Substitutions in an antibody Fv against the ACAP2 Arf-GAP domain

A loop histidine, reached by both VH and VL of the starting antibody Fv, marked this site on the Arf-GAP domain of human ACAP2 (Arf-GAP with coiled-coil, ANK repeat and PH domain-containing protein 2). Nothing here was measured: the structures were predicted, and each effect came from comparing the computed interfaces.

Target: ESALQRVQCIPGNASCCDCGLADPRWASINLGITLCIECSGIHRSLGVHFSKVRSLTLDTWEPELLKLMCELGNDVINRVYEANVEKMGIKKPQPGQRQEKEAYIRAKYVERKFVDKYSISL

Starting Fv: VH: QVQLVQSGAEVKKPGASVKVSCKAFGYTFTNHEIHWVRQAPGQGLEWVGWIFPIIGETNYAQKFQGRVTMTRDTSISTAYMELSRLRSDDTAVYYCARHVILKRALDIWGQGTMVTVSS VL: DIQMTQSPSSVSASVGDRVTIACRASESVLKYLNWYQQRPGKAPQLLIYAASNLQSGVPSRFSGSGSGTDFTLTINSLQPEDFATYYCQQDLKLPLTFGGGTKLEIK

Backbone model:
């Protein structure tokens, strides 16, 4: 029915990809992930070359874009971008920790500090 | 199997416009940005801009802002670049290339389209 | 804009030689540095992405290294088909920018 309902039902998408806050209402359509409002704002600051943010409730969602989101999702993407988070002993930021979230998101997507070399080749 | 096939060479007069096509084969066209890069004779490579075909969003190098328009037709998996108000220094080979976000690289290139601008 | 400077602009070498091409960015590009090979009359082809990752189908004699501002492309045991021009390209910031190229000539 709604884009929000369809995208949130994909495994892993019921919580924000970066901080775990429930009921994420934003998405990055080039990364294929769902985001809470605060993490989405941080993603916008990365620039469109890194993350193309859209609202699941306020923007128009074409069928092809919904299909792309169904092919990706937080679980799939985090196997790449958070592949080494547990191994490195990195603690994911909690909801409400704005500075920690910003540092984490930049480390994750811009610096790619947690990526496994083999995951990129997927 | 994965390839980008571009339209043929063009000869134009100064002040005209040119529209180059780039048809994708062997992958899901809408899922990857298409970048346009040009190369003047004997020169290096110069980035023109990109289009993200799923939504039609574009980004152009400042040098081309106002003169370039990138579009796509998802039903035929084809991207287009139109350059207007042509000048002799727009003479170049124009390439389309697929940008893959996980690689952050232009991993598949079209064969190029020679655009010659002369009186 | 991030400026990319390649050196040397040209090099002559013999089959079997080891060749190293340098690329310097005007500011850090982290590991977002790609290498392309362009044979005469052909489109560029991706060789190396993310500084050191070999593109599928590229011979293992090609390798890349570096991070930040200084990067190298190395060709071990040069082959006749490696005659081409090589370009580096940064992918950290728009506009994407390329080095001026290094023309490799086989003696």
């Amino acid at each position: 029915e709604s884009a929000l309902q369809r995208v949130q039902c994909i495994p892993g998408n019921a919580s924000c990809c970066d901080c775990g806050l429930a009921d994420p209402r934003w998405a990055s359509i080039n990364l294929g992930i769902t985001l809470c409002i605060e993490c989405s704002g941080i993603h916008r600051s990365l620039g469109v070359h890194f993350s193309k943010v859209r609202s699941l409730t306020l923007d128009t969602w074409e069928p092809e874009l919904l299909k792309l989101m169904c092919e990706l999702g937080n679980d799939v993407i985090n196997r790449v971008y958070e592949a080494n988070v547990e191994k490195m002993g990195i603690k994911k930021p909690q909801p409400g920790q704005r500075q920690e979230k910003e540092a984490y998101i930049r480390a994750k997507y811009v610096e790619r500090k947690f990526v496994d070399k083999y995951s990129i080749s997927l | 199997q994965v390839q980008l096939v571009q339209s043929g060479a063009e000869v134009k007069k100064p002040g005209a416009s040119v529209k180059v096509s780039c048809k994708a084969f062997g992958y899901t066209f809408t899922n990857h940005e298409i970048h346009w890069v040009r190369q003047a004779p004997g020169q290096g490579l110069e980035w023109v801009g990109w289009i993200f075909p799923i939504i039609g969003e574009t980004n152009y190098a400042q040098k081309f802002q106002g003169r370039v328009t990138m579009t796509r037709d998802t039903s035929i998996s084809t991207a287009y670049m139109e350059l207007s108000r042509l000048r002799s220094d727009d003479t170049a080979v124009y390439y389309c290339a697929r940008h893959v976000i996980l690689k952050r690289a232009l991993d598949i290139w079209g064969q190029g389209t020679m655009v010659t601008v002369s009186s | 804009d991030i400026q990319m400077t390649q050196s040397p602009s040209s090099v002559s070498a013999s089959v079997g030689d080891r060749v190293t091409i340098a690329c310097r960015a005007s500011e850090s590009v982290l590991k977002y540095l790609n290498w392309y090979q362009q044979r005469p009359g052909k489109a560029p082809q991706l060789l190396i992405y993310a500084a050191s990752n070999l593109q599928s189908g590229v011979p293992s004699r090609f390798s890349g290294s570096g991070s930040g501002t200084d990067f190298t492309l190395t060709i071990n045991s040069l082959q006749p088909e490696d005659f081409a021009t090589y370009y580096c390209q940064q992918d950290l910031k728009l506009p994407l920018t390329f080095g001026g190229g290094t023309k490799l000539e086989i003696k």

Numbering is sequential along each chain. Antibody residues always carry VH or VL, and all others belong to the target. At the start, CDR-H3 and CDR-L3 met at that histidine, His49, and its neighbour Phe50. The CDR-H3 backbone hydrogen-bonded to Arg112, VH Glu33 and VH Glu57 formed salt bridges with Lys52 and Arg54 respectively, and CDR-H1 and CDR-H2 lay against the helix bearing Glu64 and Leu68.

1. The first design, with asparagine in place of VH His99 and glutamine in place of VH Arg104, had a roughly neutral predicted effect. In CDR-H3, the glutamine kept a hydrogen bond to His49 but gave up the arginine's packing against Phe50 and Arg112, and the asparagine lost a marginal His49 contact. Removing a positive charge beside Arg112 may have compensated. The starting Fv remained the parent sequence.

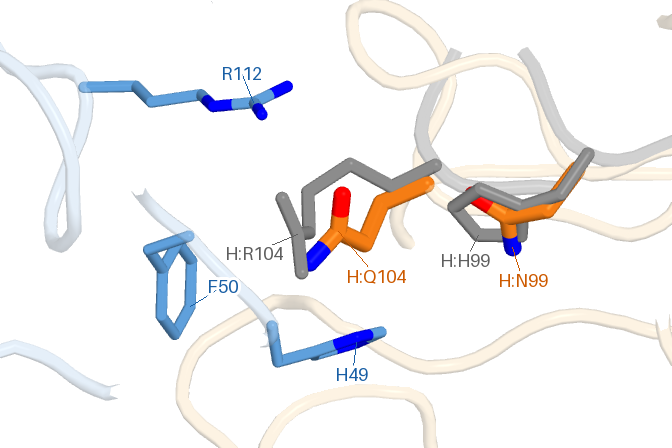
Glutamine in place of VH Arg104 and asparagine in place of VH His99, with old side chains gray, new ones orange, and target His49, Phe50 and Arg112 blue. Here and below, any dashes link polar atoms that lie close in one sampled model; the text counts only contacts that most of the models share.

2. Phenylalanine in place of VH Asn31, with valine in place of VH Ile55, gave a large predicted gain. Where the CDR-H1 asparagine had touched only Leu68, the ring lay across Lys67, Leu68 and Glu71, and neighbouring VH Thr30 gained a hydrogen bond to Glu64. The valine simply kept the Ile29 contact, so the phenylalanine probably mattered more, covering the leucine and the aliphatic stems of its charged neighbours. This became the parent sequence.

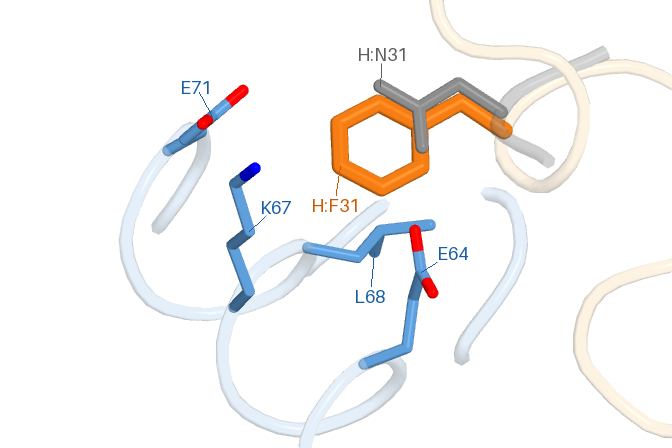
Phenylalanine in place of VH Asn31, with Glu64, Lys67, Leu68 and Glu71.

3. With tryptophan in place of VH Leu102 and isoleucine in place of VH Arg104, the predicted effect was negative. The indole added Ile77 to the leucine's contacts with Tyr81 and Leu122, but the isoleucine could not hydrogen-bond to His49, and VH Ile101 came away from Asn30 and Leu31. The new side chains may have unseated CDR-H3.

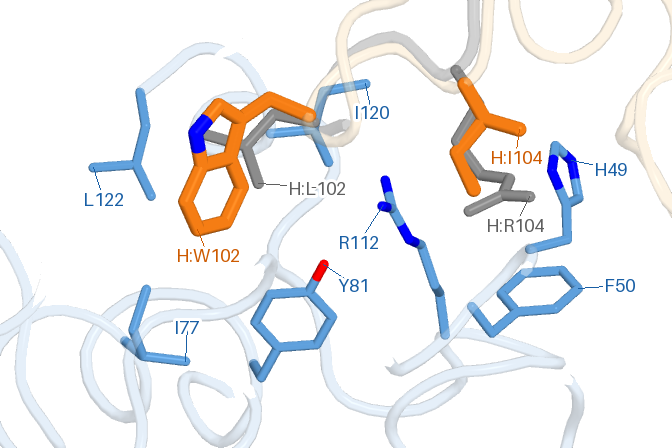
Tryptophan in place of VH Leu102 and isoleucine in place of VH Arg104, with His49, Phe50, Ile77, Tyr81 and Arg112.

4. Tyrosine in place of VH His99, glutamine in place of VH Lys103 and threonine in place of VL Asn53 left the prediction about level. The tyrosine rested against His49, which the histidine had only grazed, while the other two positions made no lasting contact before or after. Lost hydrogen bonds, from VH Thr30 to Glu64 and from VH Arg104 to the His49 backbone, may have offset the added packing.

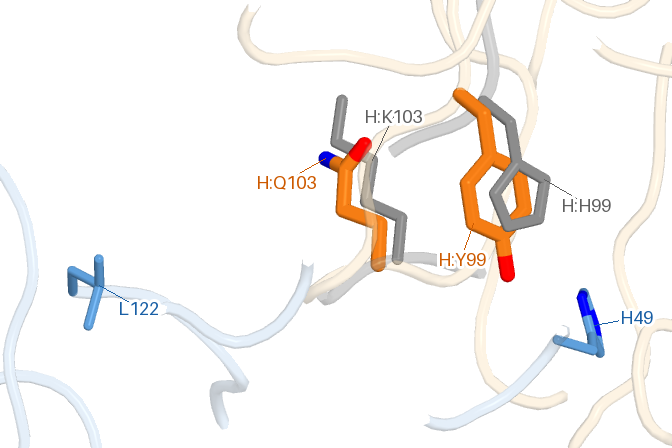
Tyrosine in place of VH His99 and glutamine in place of VH Lys103, with His49 and Leu122.

5. Tyrosine in place of VH Leu102 and valine in place of VH Lys103 made little predicted difference. The tyrosine kept the leucine's contacts, reached Ile77 and Ile120, and hydrogen-bonded to the Leu31 backbone. The valine only brushed Arg112, against which VL Tyr32 no longer packed. An aromatic ring evidently fitted here, but its extra contacts brought no net benefit.

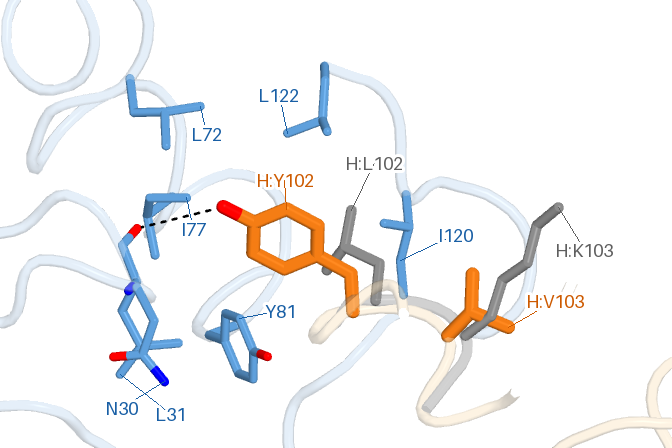
Tyrosine in place of VH Leu102 and valine in place of VH Lys103, with Leu31, Ile77, Tyr81, Ile120 and Leu122.

6. Asparagine in place of VH Phe31 and histidine in place of VL Asp91 produced a large predicted loss. The asparagine hydrogen-bonded to Glu71 but packed only against Leu68, and VH Thr30 left Glu64. In CDR-L3, the histidine kept the backbone hydrogen bond to His49 but lacked the one the carboxylate had made. Two separate patches therefore seemed to suffer at once.

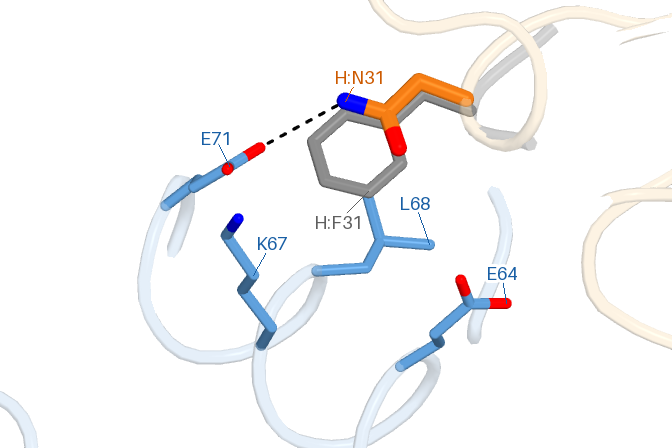
Asparagine in place of VH Phe31, with Glu64, Lys67, Leu68 and Glu71.

7. Asparagine in place of VH Phe31, now with aspartate in place of VH Glu57, had a negative predicted effect. The shorter acid preserved the salt bridge to Arg54, whereas the helix contacts with Lys67, Glu71 and Glu64 fell away at CDR-H1. The missing ring was the likelier cause.

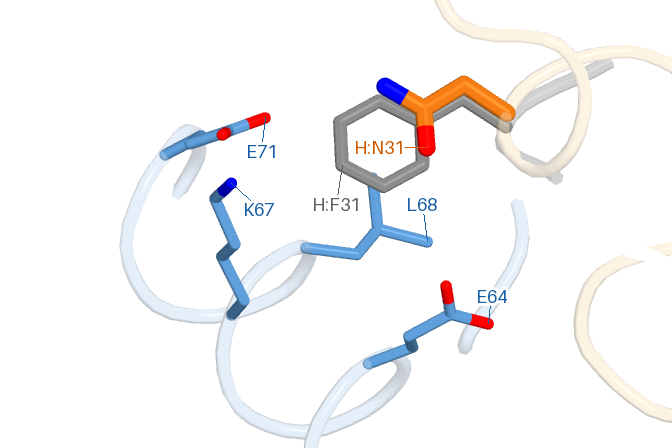
Asparagine in place of VH Phe31, beside Glu64, Lys67, Leu68 and Glu71.

8. Glutamine in place of VH Lys103 and aspartate in place of VL Ser52 brought a slight predicted gain. The CDR-L2 serine had made no stable contact, but the aspartate formed a salt bridge with Lys117. Since the glutamine, like the lysine, stayed off the target, the new charge pair was the plausible source. Both substitutions passed into the parent sequence.

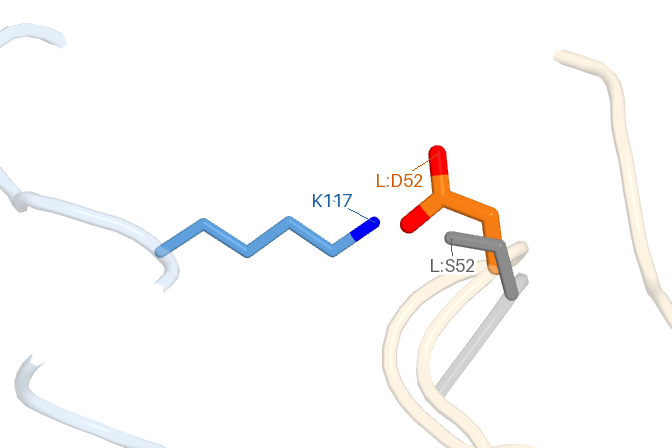
Aspartate in place of VL Ser52, with Lys117.

9. For valine in place of VH Ile54, tyrosine in place of VH His99 and leucine in place of VL Lys31, the predicted effect was slightly positive. The valine kept Glu64 and Leu65 but released Leu68, and the leucine just reached Glu111. The tyrosine packed against His49, while VH Arg104 lost part of its hold on that residue. No single substitution stood out in these exchanges, and all three were carried forward.

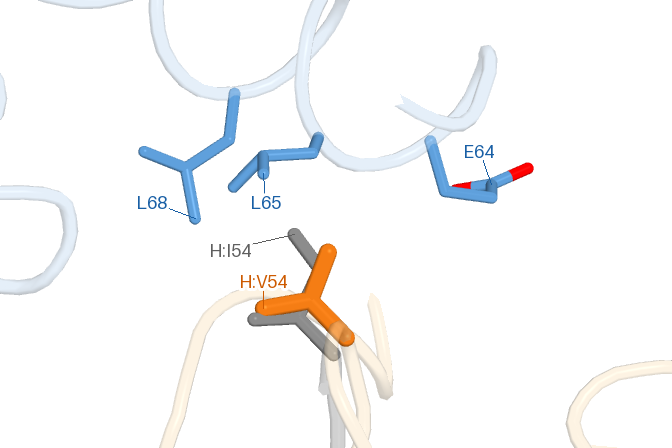
Valine in place of VH Ile54, with Glu64, Leu65 and Leu68.

10. Tryptophan in place of VH Phe52 and isoleucine in place of VL Tyr32 gave a predicted loss against the new parent sequence. The CDR-H2 indole retained Ile29, Asn30 and Lys52 and added Leu68. In CDR-L1, the isoleucine still touched Phe50 but lost the tyrosine's packing against Val110 and its hydrogen bonds to the Tyr109 and Val110 backbone. Those losses probably outweighed the larger ring's reach.

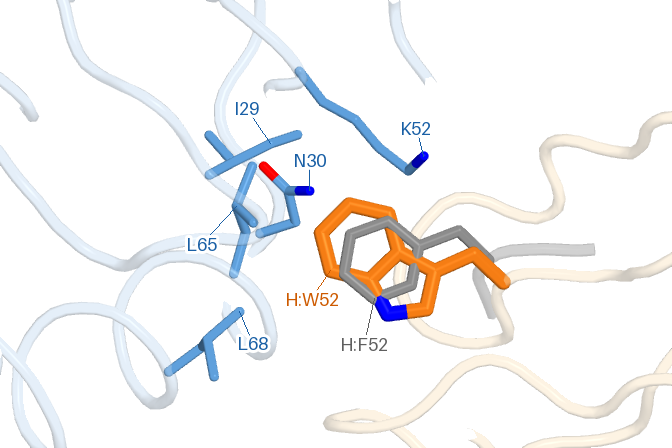
Tryptophan in place of VH Phe52, with Ile29, Asn30, Lys52 and Leu68.

11. The design with glutamate in place of VH Phe31 and serine in place of VH Arg104 showed a predicted loss. The glutamate kept only the Leu68 packing and put a negative charge near Glu71, a likely repulsion. The serine hydrogen-bonded to Arg112 but was too short to keep the arginine's contacts with His49 and Phe50.

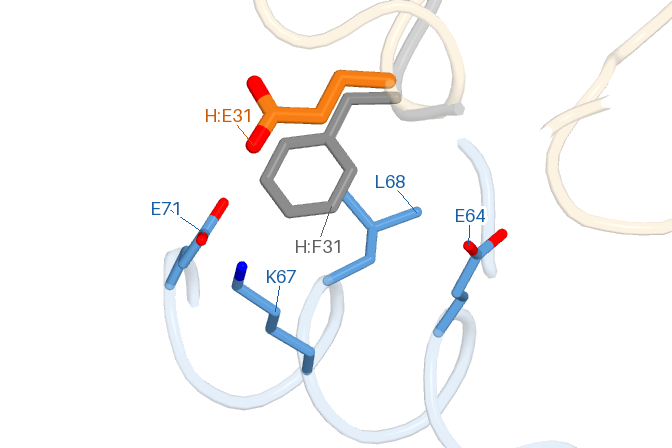
Glutamate in place of VH Phe31, with Glu64, Lys67, Leu68 and Glu71.

12. Glutamine in place of both VH Phe31 and VH Leu102, with tryptophan in place of VH Phe52, had a strongly negative predicted effect. The glutamines hydrogen-bonded to Glu71 and Tyr81 respectively, and the tryptophan again reached Leu68. However, packing against Lys67 and Glu71 disappeared, VH Ile101 left Leu31, and VL Leu92 left Phe50. The new polar bonds appeared to be poor compensation for hydrophobic contact.

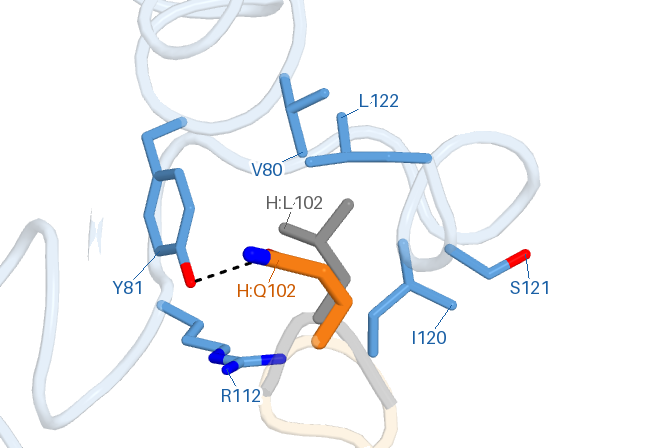
Glutamine in place of VH Leu102, with Tyr81, Arg112, Ser121 and Leu122.

13. Serine in place of VH Tyr99, threonine in place of VL Asp91 and asparagine in place of VL Leu96 led to a predicted loss. All three old residues had met His49, the tyrosine by packing, the aspartate by hydrogen bonds and the leucine only faintly. None of the replacements did, which suggested that enclosing the histidine mattered, without showing which partner mattered most.

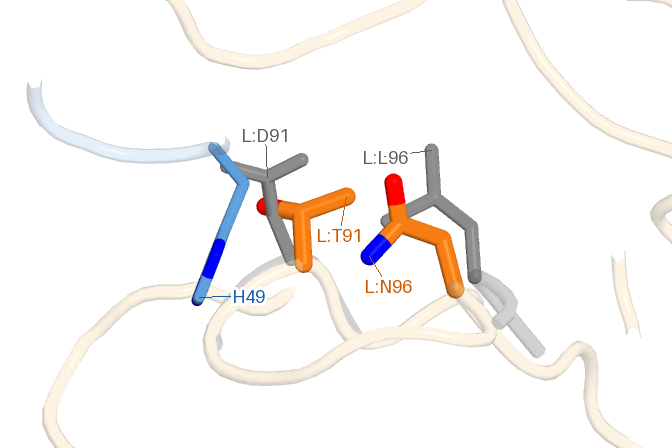
Threonine in place of VL Asp91 and asparagine in place of VL Leu96, with His49.

14. With tyrosine in place of VH Phe31 and serine in place of VL Leu94, the predicted effect was negative. The tyrosine hydrogen-bonded to Glu71 and still covered it and Leu68, but no longer Lys67. The serine lost the leucine's packing against His49, and VH Ile101 left Asn30 and Leu31, so the added ring hydroxyl could not be blamed alone.

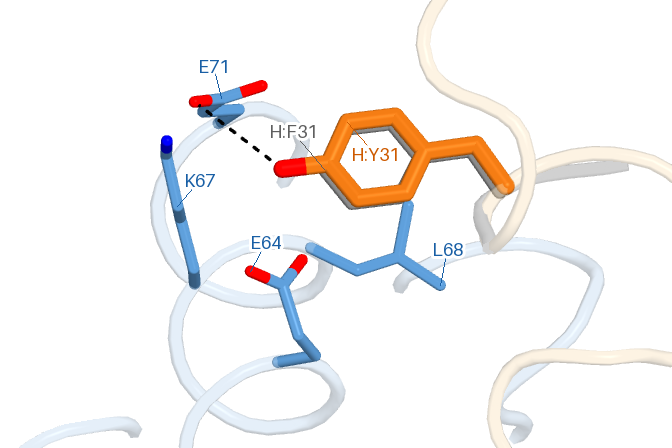
Tyrosine in place of VH Phe31, with Glu64, Lys67, Leu68 and Glu71.

15. Leucine in place of VH Val54 and lysine in place of VH Leu102 resulted in a predicted loss. The new leucine matched the valine's contacts. The lysine reached Ile120 and the Leu122 backbone but abandoned Tyr81, and the salt bridge from VL Asp52 to Lys117 broke. A charge probably suited this largely hydrophobic patch poorly.

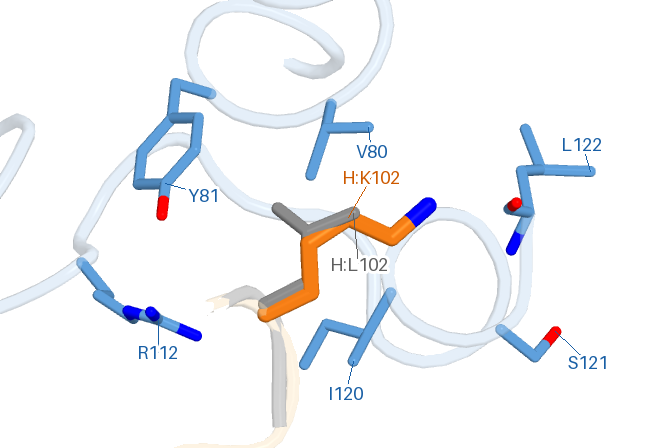
Lysine in place of VH Leu102, with Tyr81, Arg112, Ile120 and Leu122.

16. Glutamate in place of VH Phe52 and tryptophan in place of VH Arg104 gave a large predicted loss. The Fv could not be placed reliably on the target, so no contacts could explain it. A carboxylate where a ring had covered Ile29, or a bulky indole beside Phe50, might have been responsible.

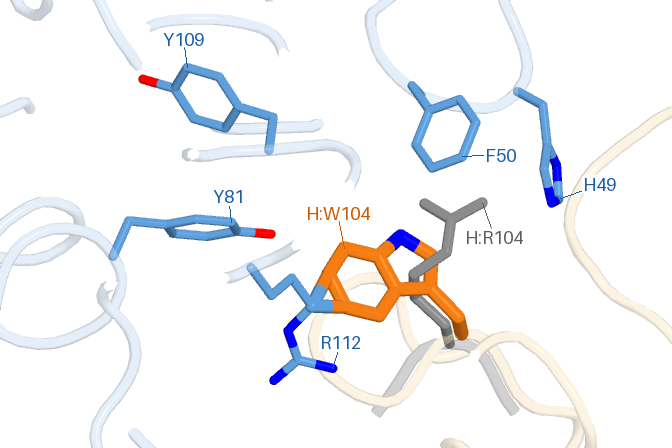
Tryptophan in place of VH Arg104, with His49, Phe50, Tyr109 and Arg112.

17. Isoleucine in place of both VH Thr30 and VH Val54, with asparagine in place of VH Phe31, had a negative predicted effect. VH Ile30 lacked the threonine's hydrogen bond and scarcely reached Glu64, and the asparagine again held only Leu68. VH Ile54 regained Leu68, apparently too little to make up for the reduced CDR-H1 contact.

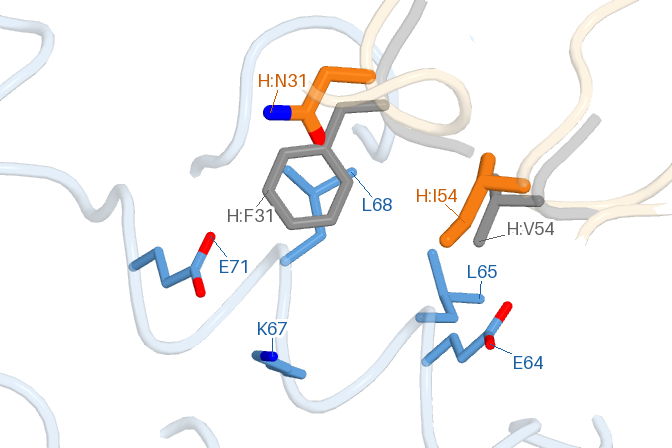
Isoleucine in place of VH Val54 and asparagine in place of VH Phe31, with Glu64, Leu65, Lys67, Leu68 and Glu71.

18. Alanine in place of VH Arg104 and proline in place of VL Leu31 left the prediction essentially unchanged. The alanine lost His49 and Phe50 but removed the like charge near Arg112, while the proline traded a faint Glu111 contact for packing against Arg112. The Lys117 salt bridge also went. As in the first design, the arginine seemed less important than its contacts implied. The parent sequence was retained.

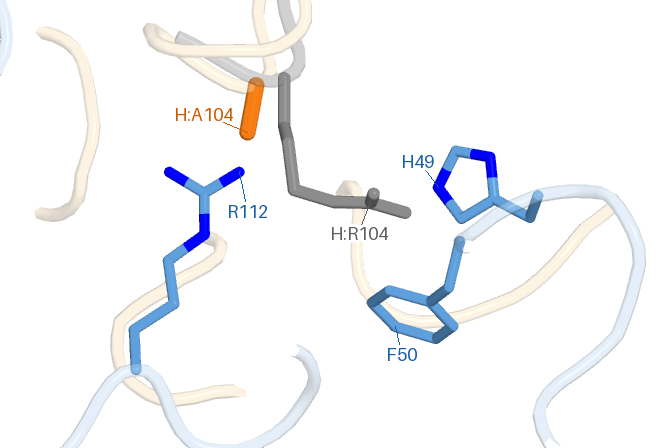
Alanine in place of VH Arg104, with His49, Phe50 and Arg112.

19. Methionine in place of VH Phe31, arginine in place of VL Leu31 and histidine in place of VL Leu94 yielded a predicted loss. The histidine kept the His49 packing and added a hydrogen bond, and the arginine found no lasting partner. The methionine reached only Leu68, suggesting that a flexible hydrophobic chain could not stand in for the flat ring.

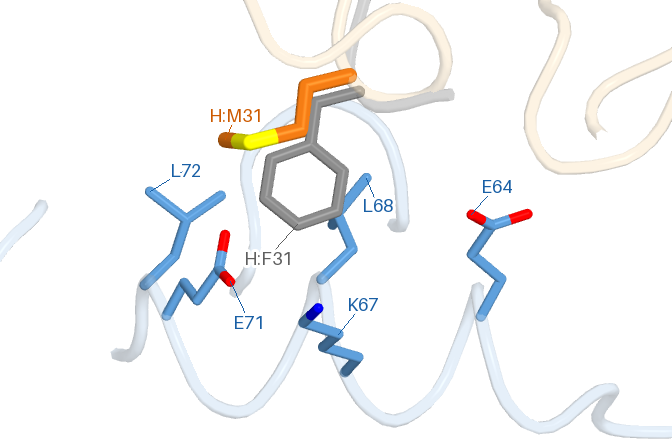
Methionine in place of VH Phe31, with Lys67, Leu68, Glu71 and Leu72.

The best overall was design 9, a large predicted gain over the start with a confidently modelled interface. Its new residues were VH Phe31, VH Val54, VH Val55, VH Tyr99, VH Gln103, VL Leu31 and VL Asp52.

Final Fv: VH: QVQLVQSGAEVKKPGASVKVSCKAFGYTFTFHEIHWVRQAPGQGLEWVGWIFPVVGETNYAQKFQGRVTMTRDTSISTAYMELSRLRSDDTAVYYCARYVILQRALDIWGQGTMVTVSS VL: DIQMTQSPSSVSASVGDRVTIACRASESVLLYLNWYQQRPGKAPQLLIYAADNLQSGVPSRFSGSGSGTDFTLTINSLQPEDFATYYCQQDLKLPLTFGGGTKLEIK

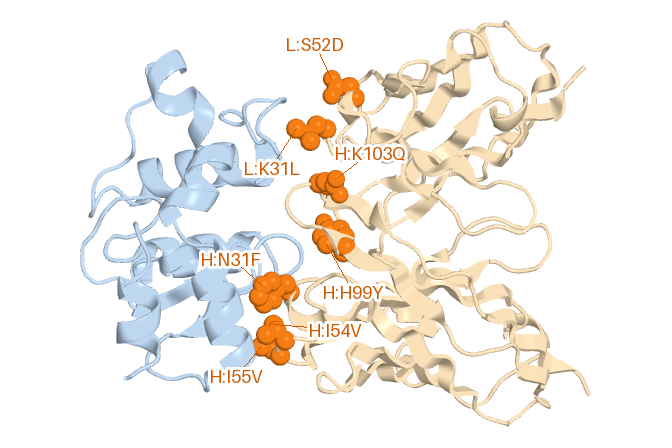
The whole final complex, with the target pale blue, the Fv pale orange and side chains that differ from the start as orange spheres.

The predictions most consistently favored phenylalanine at VH position 31, spread over Lys67, Leu68 and Glu71, with VH Thr30 bonded to Glu64. Every design that replaced this ring fared worse, although none changed it alone. They also favored surrounding His49 with VL Asp91 for hydrogen bonds and VH Tyr99 and VL Leu94 for packing, and keeping VL Tyr32 against the Tyr109 and Val110 backbone. VH position 52 was best left as phenylalanine, and VH position 102 accepted leucine or tyrosine against Tyr81. Acids faced Lys52 and Arg54 from the start, and another facing Lys117 appeared to add a little.

The predictions argued against an acid beside Glu71, a charge in the Tyr81 or Ile29 patches, and small polar replacements for the residues enclosing His49. VH position 104 was more forgiving, accepting glutamine or alanine, though designs with isoleucine, serine or tryptophan there lost ground alongside other substitutions. Across this site, an added hydrogen bond seldom appeared to repay the loss of well-placed packing.